Researcher: The target is a nucleotidyltransferase family protein from Desulfonatronum.

Its sequence is: MIEATTIDPATMQRYRETAKRRFDALARQRDERRTKAWEVAHAAGELLRRRFHARMVWVFGSLLQDGLFHDHSDVDVAALGLRQEDILKAVAAVTSLDSDISVDLVIFEDAPKSLRQIIQAEGRPV

The starting minibinder, 63 residues long, is: MDRERERRLKRALRRIARRAQAILDATGSTDSPEYRAFFREFREIRDILYERYAERYERERRR

A model of the two together, with the target as the first chain:
Amino acid sequence: MIEATTIDPATMQRYRETAKRRFDALARQRDERRTKAWEVAHAAGELLRRRFHARMVWVFGSLLQDGLFHDHSDVDVAALGLRQEDILKAVAAVTSLDSDISVDLVIFEDAPKSLRQIIQAEGRPV
Amino acid sequence: MDRERERRLKRALRRIARRAQAILDATGSTDSPEYRAFFREFREIRDILYERYAERYERERRR
Repeated sequence: MIEATTIDPATMQRYRETAKRRFDALARQRDERRTKAWEVAHAAGELLRRRFHARMVWVFGSLLQDGLFHDHSDVDVAALGLRQEDILKAVAAVTSLDSDISVDLVIFEDAPKSLRQIIQAEGRPV
Repeated sequence: MDRERERRLKRALRRIARRAQAILDATGSTDSPEYRAFFREFREIRDILYERYAERYERERRR
């Protein structure tokens, strides 16, 4: 037996309307964050190619998959062709692009073969 | 590994990179013992994360 039967219909409708507004607001925030994440991803690609001379840069992971990029998701970026002495500089530079959206930089040559295959097959060049 | 531990490792990796950059800015060299220690830590965490990424993506895409 459910104990919720003491709530009158008008009060229940207000609860449903409040829940819908919260859901809609959260959806808008997620969409805005996803849009910003793509801006950061493109900035990372430009930075890695121009400043660090990466030959290829890909976005991969949750940003490419509808509904998988959440409030705590990071932008996954892989770079091919970074010089060894520049690796930590590049990581530091891309993590400084935005105060809210974090970039996870994968050094392509150091990734396991299976991850490299996934990046090449599914990643989006930027 | 769970999502929270993954986030902690990612934060540690980014912090290591920033600290290593500060050493490089101050010394101009990647040969200092401090820089080499940070790079070793970076590699260890990176290897854990890259294996986790490979496992996750392979699992999600195996159909």

Where is the site?

Modeller: It spans a helical patch around target Leu88, a largely nonpolar stretch around target Val106 and Leu115, and the target's acidic Asp74 and Asp104. The binder lays two helices across it. All structures and binding effects here come from computation, not measurement.

Researcher: What does the binder swap Arg3Ile do?

Modeller: It is predicted to be neutral. In the first helix, Arg3 only grazes target His70 and His72, and isoleucine makes no lasting contact. The start remains the running best.

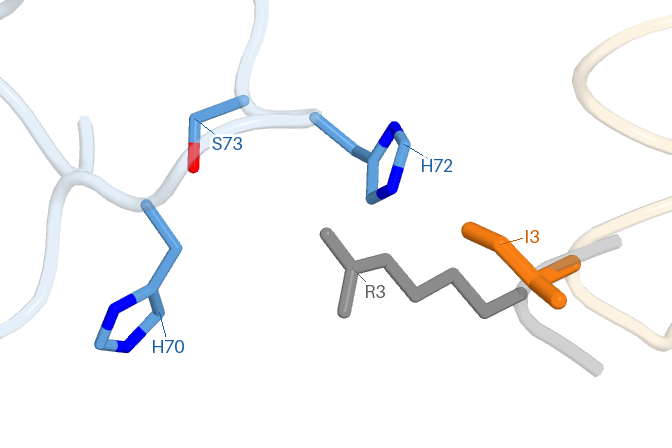
Arg3Ile near target His70, His72 and Ser73, with the old side chain gray, the new one orange and target residues blue. In every panel, a dashed line is a polar contact in that particular model; only those that persist from model to model count as bonds in the text.

Researcher: And Arg18Leu/Phe39Leu/Arg43His?

Modeller: This mutant is expected to enhance affinity and becomes the running best. Leu18 rests against target Ala92 and Thr95, which arginine only brushed. In the second helix, Leu39 keeps target Leu88 but loses Ile87, while position 43 stays out of contact. Better nonpolar packing at 18 may help, but no swap is isolated.

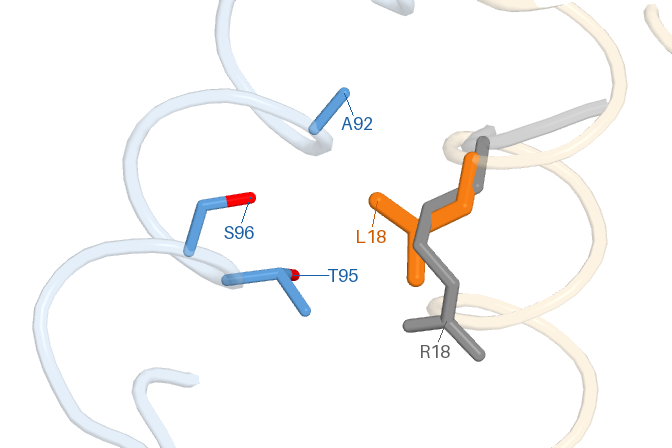
Arg18Leu beside target Ala92, Thr95 and Ser96.

Researcher: What about Arg14Gln on that design?

Modeller: It is predicted to be harmless, but is not kept. A salt bridge to target Asp74 gives way to hydrogen bonds with target Ser102 and the Val103 backbone, which may compensate.

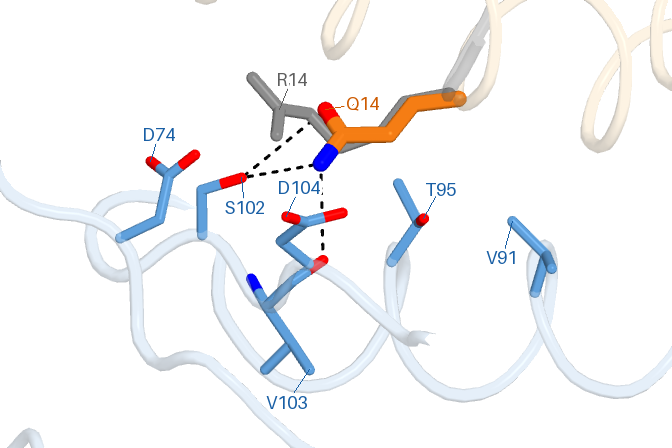
Arg14Gln among target Asp74, Thr95, Ser102 and Val103.

Researcher: How does Ile23Val fare?

Modeller: The swap is predicted to be beneficial and joins the running best. Neither side chain at this first-helix position steadily touches the target, so contacts don't explain the gain.

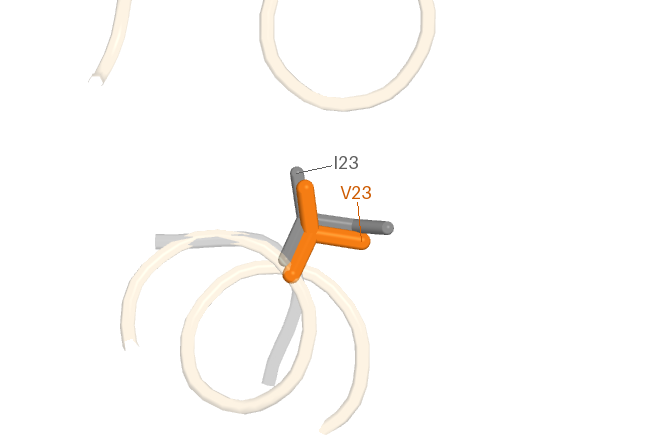
Ile23Val, with no target residue close enough to draw.

Researcher: And Tyr35Phe/Ala54Leu?

Modeller: The pair is expected to reduce affinity sharply. Position 35 keeps target Leu88. Leu54 presses against target Pro112, Ser114 and Leu115, where alanine hardly reached, and binder Tyr50, Tyr53 and Tyr57 change partners. Bulk may displace the second helix, though either swap could contribute.

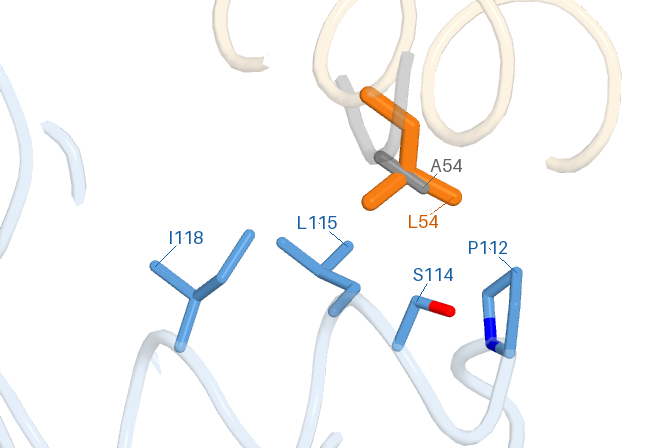
Ala54Leu facing target Pro112, Ser114 and Leu115.

Researcher: What of Arg14Tyr/Leu24Asp/Tyr57Asp?

Modeller: It is predicted to be highly deleterious. Asp24 gains a salt bridge to target Lys89, but Tyr14 loses the one to target Asp74. Asp57 retains only target Ile118, giving up Phe60, Gly61, Leu115 and a hydrogen bond to Asp76. The losses seem to dominate.

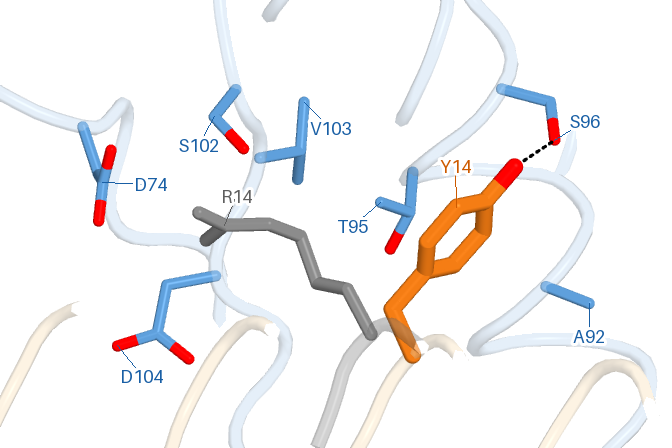
Arg14Tyr near target Asp74, Ala92, Thr95 and Ser96.

Researcher: And Glu58Leu?

Modeller: Affinity is expected to stay level, so the running best stands. Leucine settles against target Ser114 and Ile118, which glutamate skimmed, but added contact need not mean a better design.

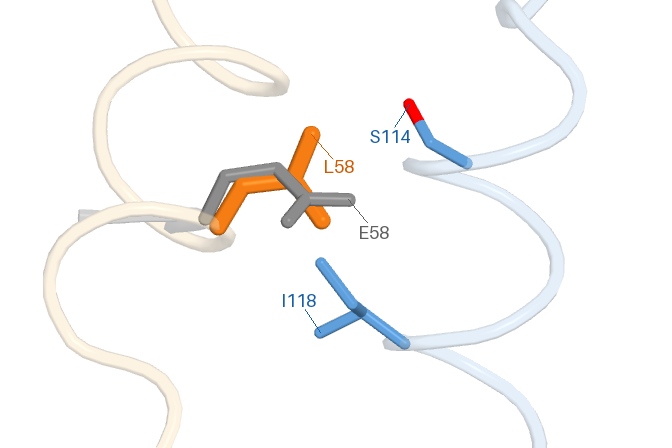
Glu58Leu beside target Ser114 and Ile118.

Researcher: What does Ala54Tyr do?

Modeller: It is predicted to be harmful. The ring reaches target Ser114 and Ile118, while binder Tyr57 loses target Leu115. This suggests that a large residue at 54 crowds its neighbours.

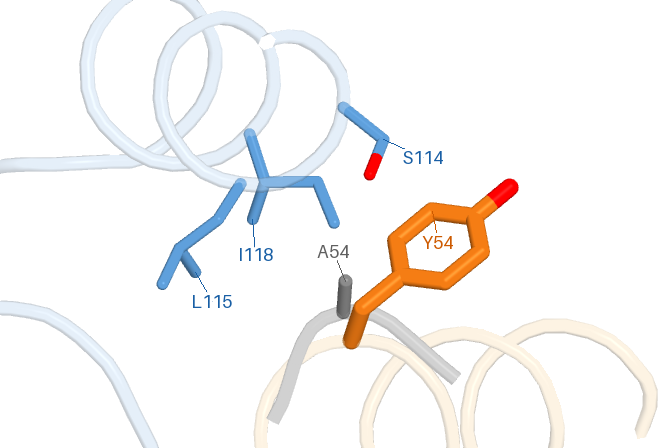
Ala54Tyr facing target Ser114, Leu115 and Ile118.

Researcher: And Lys10Tyr/Arg14Ala?

Modeller: This is expected to reduce affinity greatly, and the mutant cannot be placed reliably on the target. Lys10 paired with target Asp74 and Asp104, and Arg14 with Asp74. Removing both positive charges plausibly releases that acidic patch.

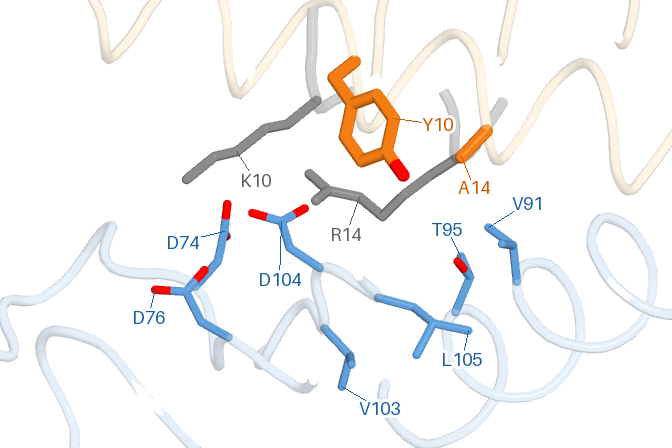
Lys10Tyr/Arg14Ala laid onto the earlier design's pose, near target Asp74, Asp76 and Asp104.

Researcher: How about Leu13Phe?

Modeller: It is predicted to be deleterious. Phenylalanine lies against target Val91, which leucine scarcely met, so the contacts offer no clear reason.

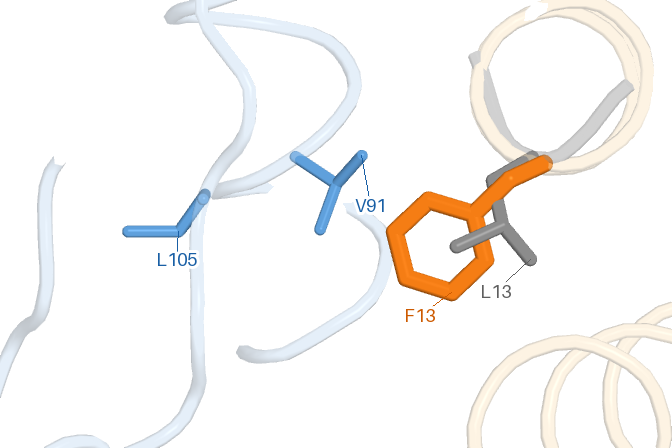
Leu13Phe beside target Val91 and Leu105.

Researcher: And Tyr57Asn?

Modeller: The swap is predicted to be neutral and is not carried forward. Asparagine keeps only target Ile118 among tyrosine's partners, so the ring appears dispensable here despite its broad contact.

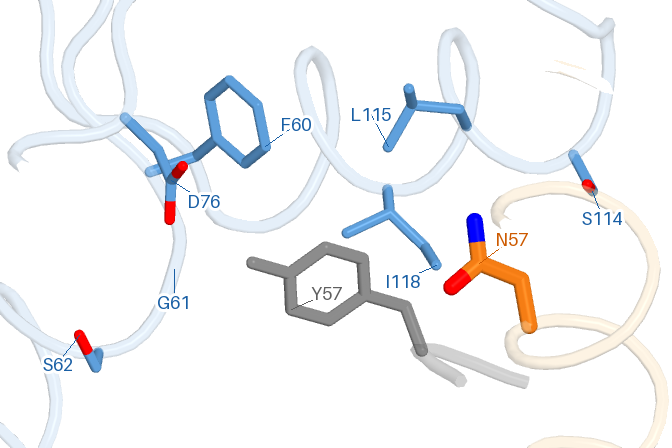
Tyr57Asn near target Phe60, Asp76, Leu115 and Ile118.

Researcher: What happens with Arg14Ala/Tyr50Ser?

Modeller: It is predicted to be very harmful, with no dependable bound arrangement. Tyr50 lay across target Val106, Asp110, Ala111 and Pro112 and hydrogen-bonded to the Ile107 backbone. Serine is probably too short for that, though Arg14's salt bridge disappears too.

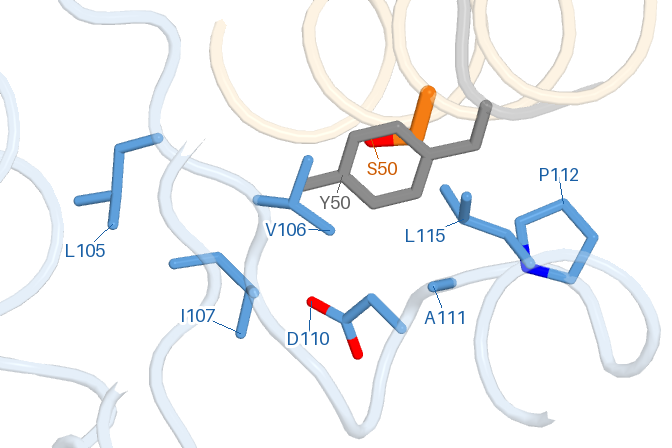
Tyr50Ser among target Val106, Ile107, Asp110 and Pro112.

Researcher: And Ala17Gly/Tyr53Met?

Modeller: This pair is predicted to be helpful and gives the new running best. Gly17 largely withdraws from target Val91 and Ala92. Met53 keeps target Leu115 and trades Val106 for Phe60, while binder Lys10 shifts a salt bridge from target Asp74 to Asp76. Flexible methionine may fit this nonpolar surface better, but the two swaps cannot be separated.

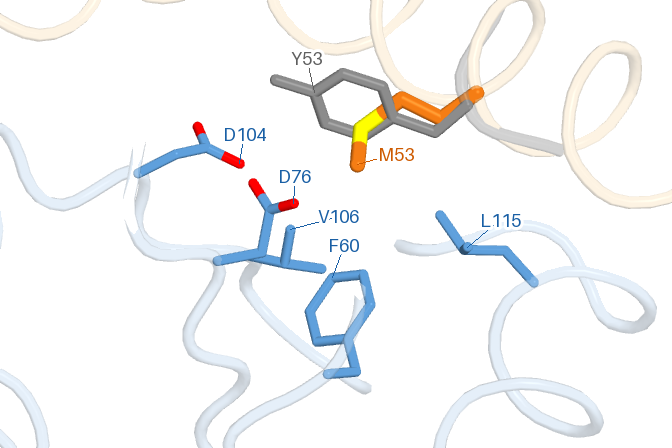
Tyr53Met facing target Phe60, Val106 and Leu115.

Researcher: What about Arg7His/Arg14Gln?

Modeller: Little change in affinity is expected, and neither swap is kept. His7 loosens contact with target His72. Gln14 trades target Asp74 for the Val103 backbone, while binder Arg11 takes over the salt bridge, perhaps covering the loss.

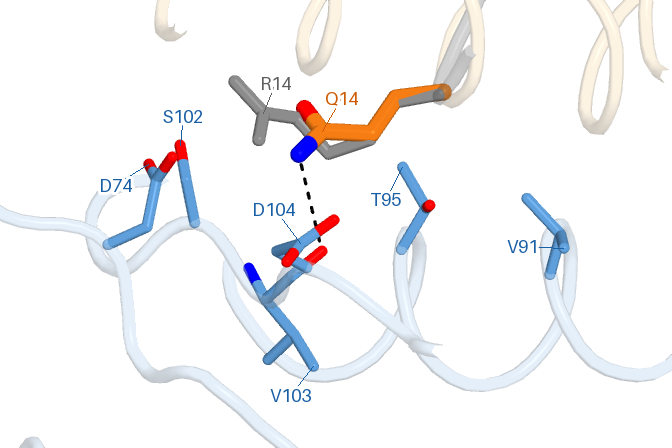
Arg14Gln near target Asp74, Thr95 and Val103.

Researcher: And Gly17Asn/Leu18Ile/Phe38Trp?

Modeller: That mutant is predicted to be strongly deleterious. Asn17 hydrogen-bonds to the backbone of target Leu88, but Ile18 leaves target Ala92 and Thr95, and binder Arg14 loses target Asp74 and Thr95. Trp38 makes no lasting contact. The first helix may be pushed out of position.

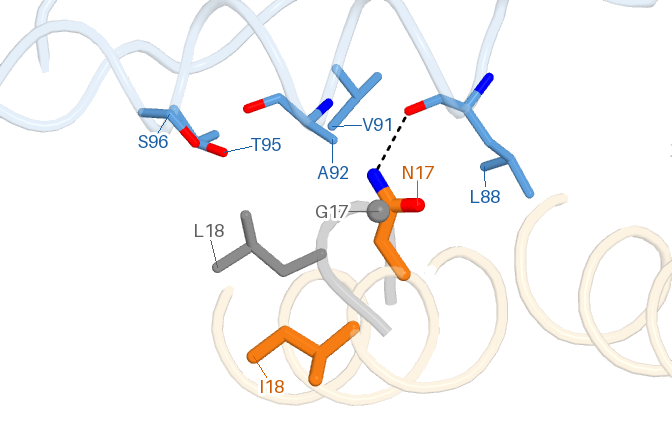
Gly17Asn/Leu18Ile beside target Leu88, Ala92 and Thr95.

Researcher: How does Arg14Leu/Tyr57Gln fare?

Modeller: It is expected to reduce affinity markedly. Leu14 touches target Ala92 and Thr95 but cannot pair with Asp74, and Gln57 loses target Phe60 and Leu115. Since asparagine at 57 is tolerated, losing polarity at 14 is the likelier cause.

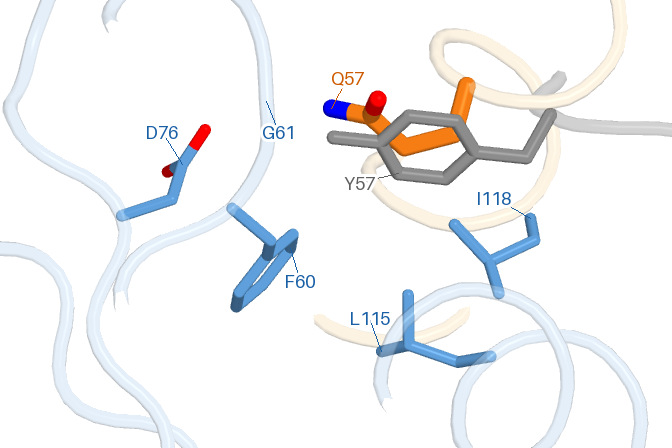
Tyr57Gln near target Phe60, Leu115 and Ile118.

Researcher: And Ile16Gln/Ala54Leu?

Modeller: Together they are predicted to be severely harmful. Gln16 loses a faint contact with target Leu88, position 54 moves from target Pro112 to Ser114, and binder Arg14 loses its salt bridge. Crowding at 54 is again plausible, though not isolated.

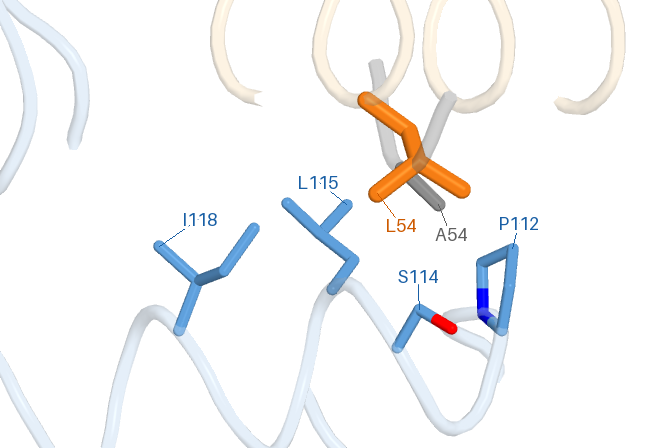
Ala54Leu beside target Pro112 and Ser114.

Researcher: What does Gly17Val/Tyr50Lys do?

Modeller: It is expected to reduce affinity drastically, and no trustworthy placement emerges. Lysine probably cannot replace Tyr50's flat ring and backbone hydrogen bond, and valine may crowd the target helix that Gly17 skims.

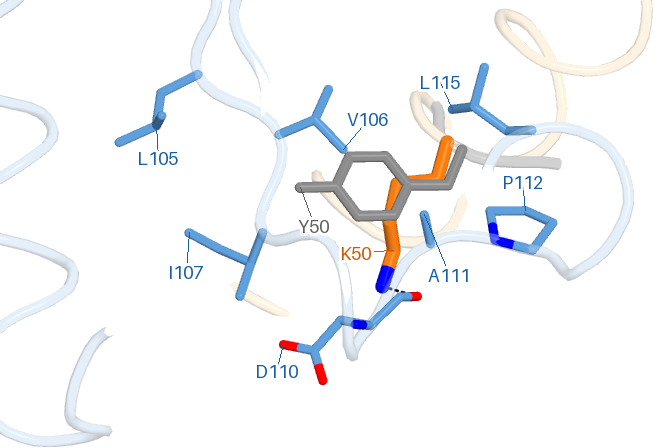
Tyr50Lys among target Val106, Ile107, Pro112 and Leu115.

Researcher: Which design is best overall?

Modeller: The one carrying Ala17Gly/Arg18Leu/Ile23Val/Phe39Leu/Arg43His/Tyr53Met. Together these swaps are expected to enhance affinity greatly over the start, and the interface is modelled with confidence.

Its sequence is: MDRERERRLKRALRRIGLRAQAVLDATGSTDSPEYRAFLREFHEIRDILYERMAERYERERRR

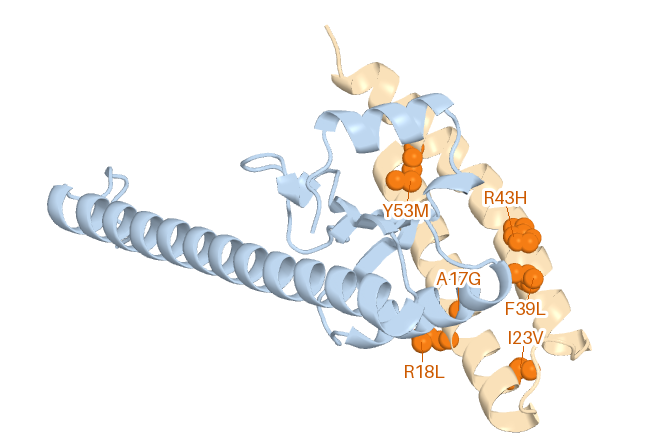
The final complex, with the target pale blue, the binder pale orange and side chains that differ from the start as orange spheres.

Researcher: So what does this target want from a binder?

Modeller: On the first helix, the predictions favor Lys10 facing the target's Asp74, Asp76 and Asp104, with a long polar residue, arginine or glutamine, at 14. The best design also has tiny Gly17, and Leu18 against target Ala92 and Thr95. On the second helix, Tyr35, Leu39 and Phe42 cover target Leu88, Arg46 pairs with target Asp110, and Met53 meets target Phe60 and Leu115. Tyrosine appears favored at 50, offering both a ring and a hydrogen bond, although it is never swapped alone.

The predictions disfavor bulk at binder position 54 and phenylalanine at 13. Judging only from combined swaps, they also argue against enlarging 17 or putting alanine, leucine or tyrosine at 14.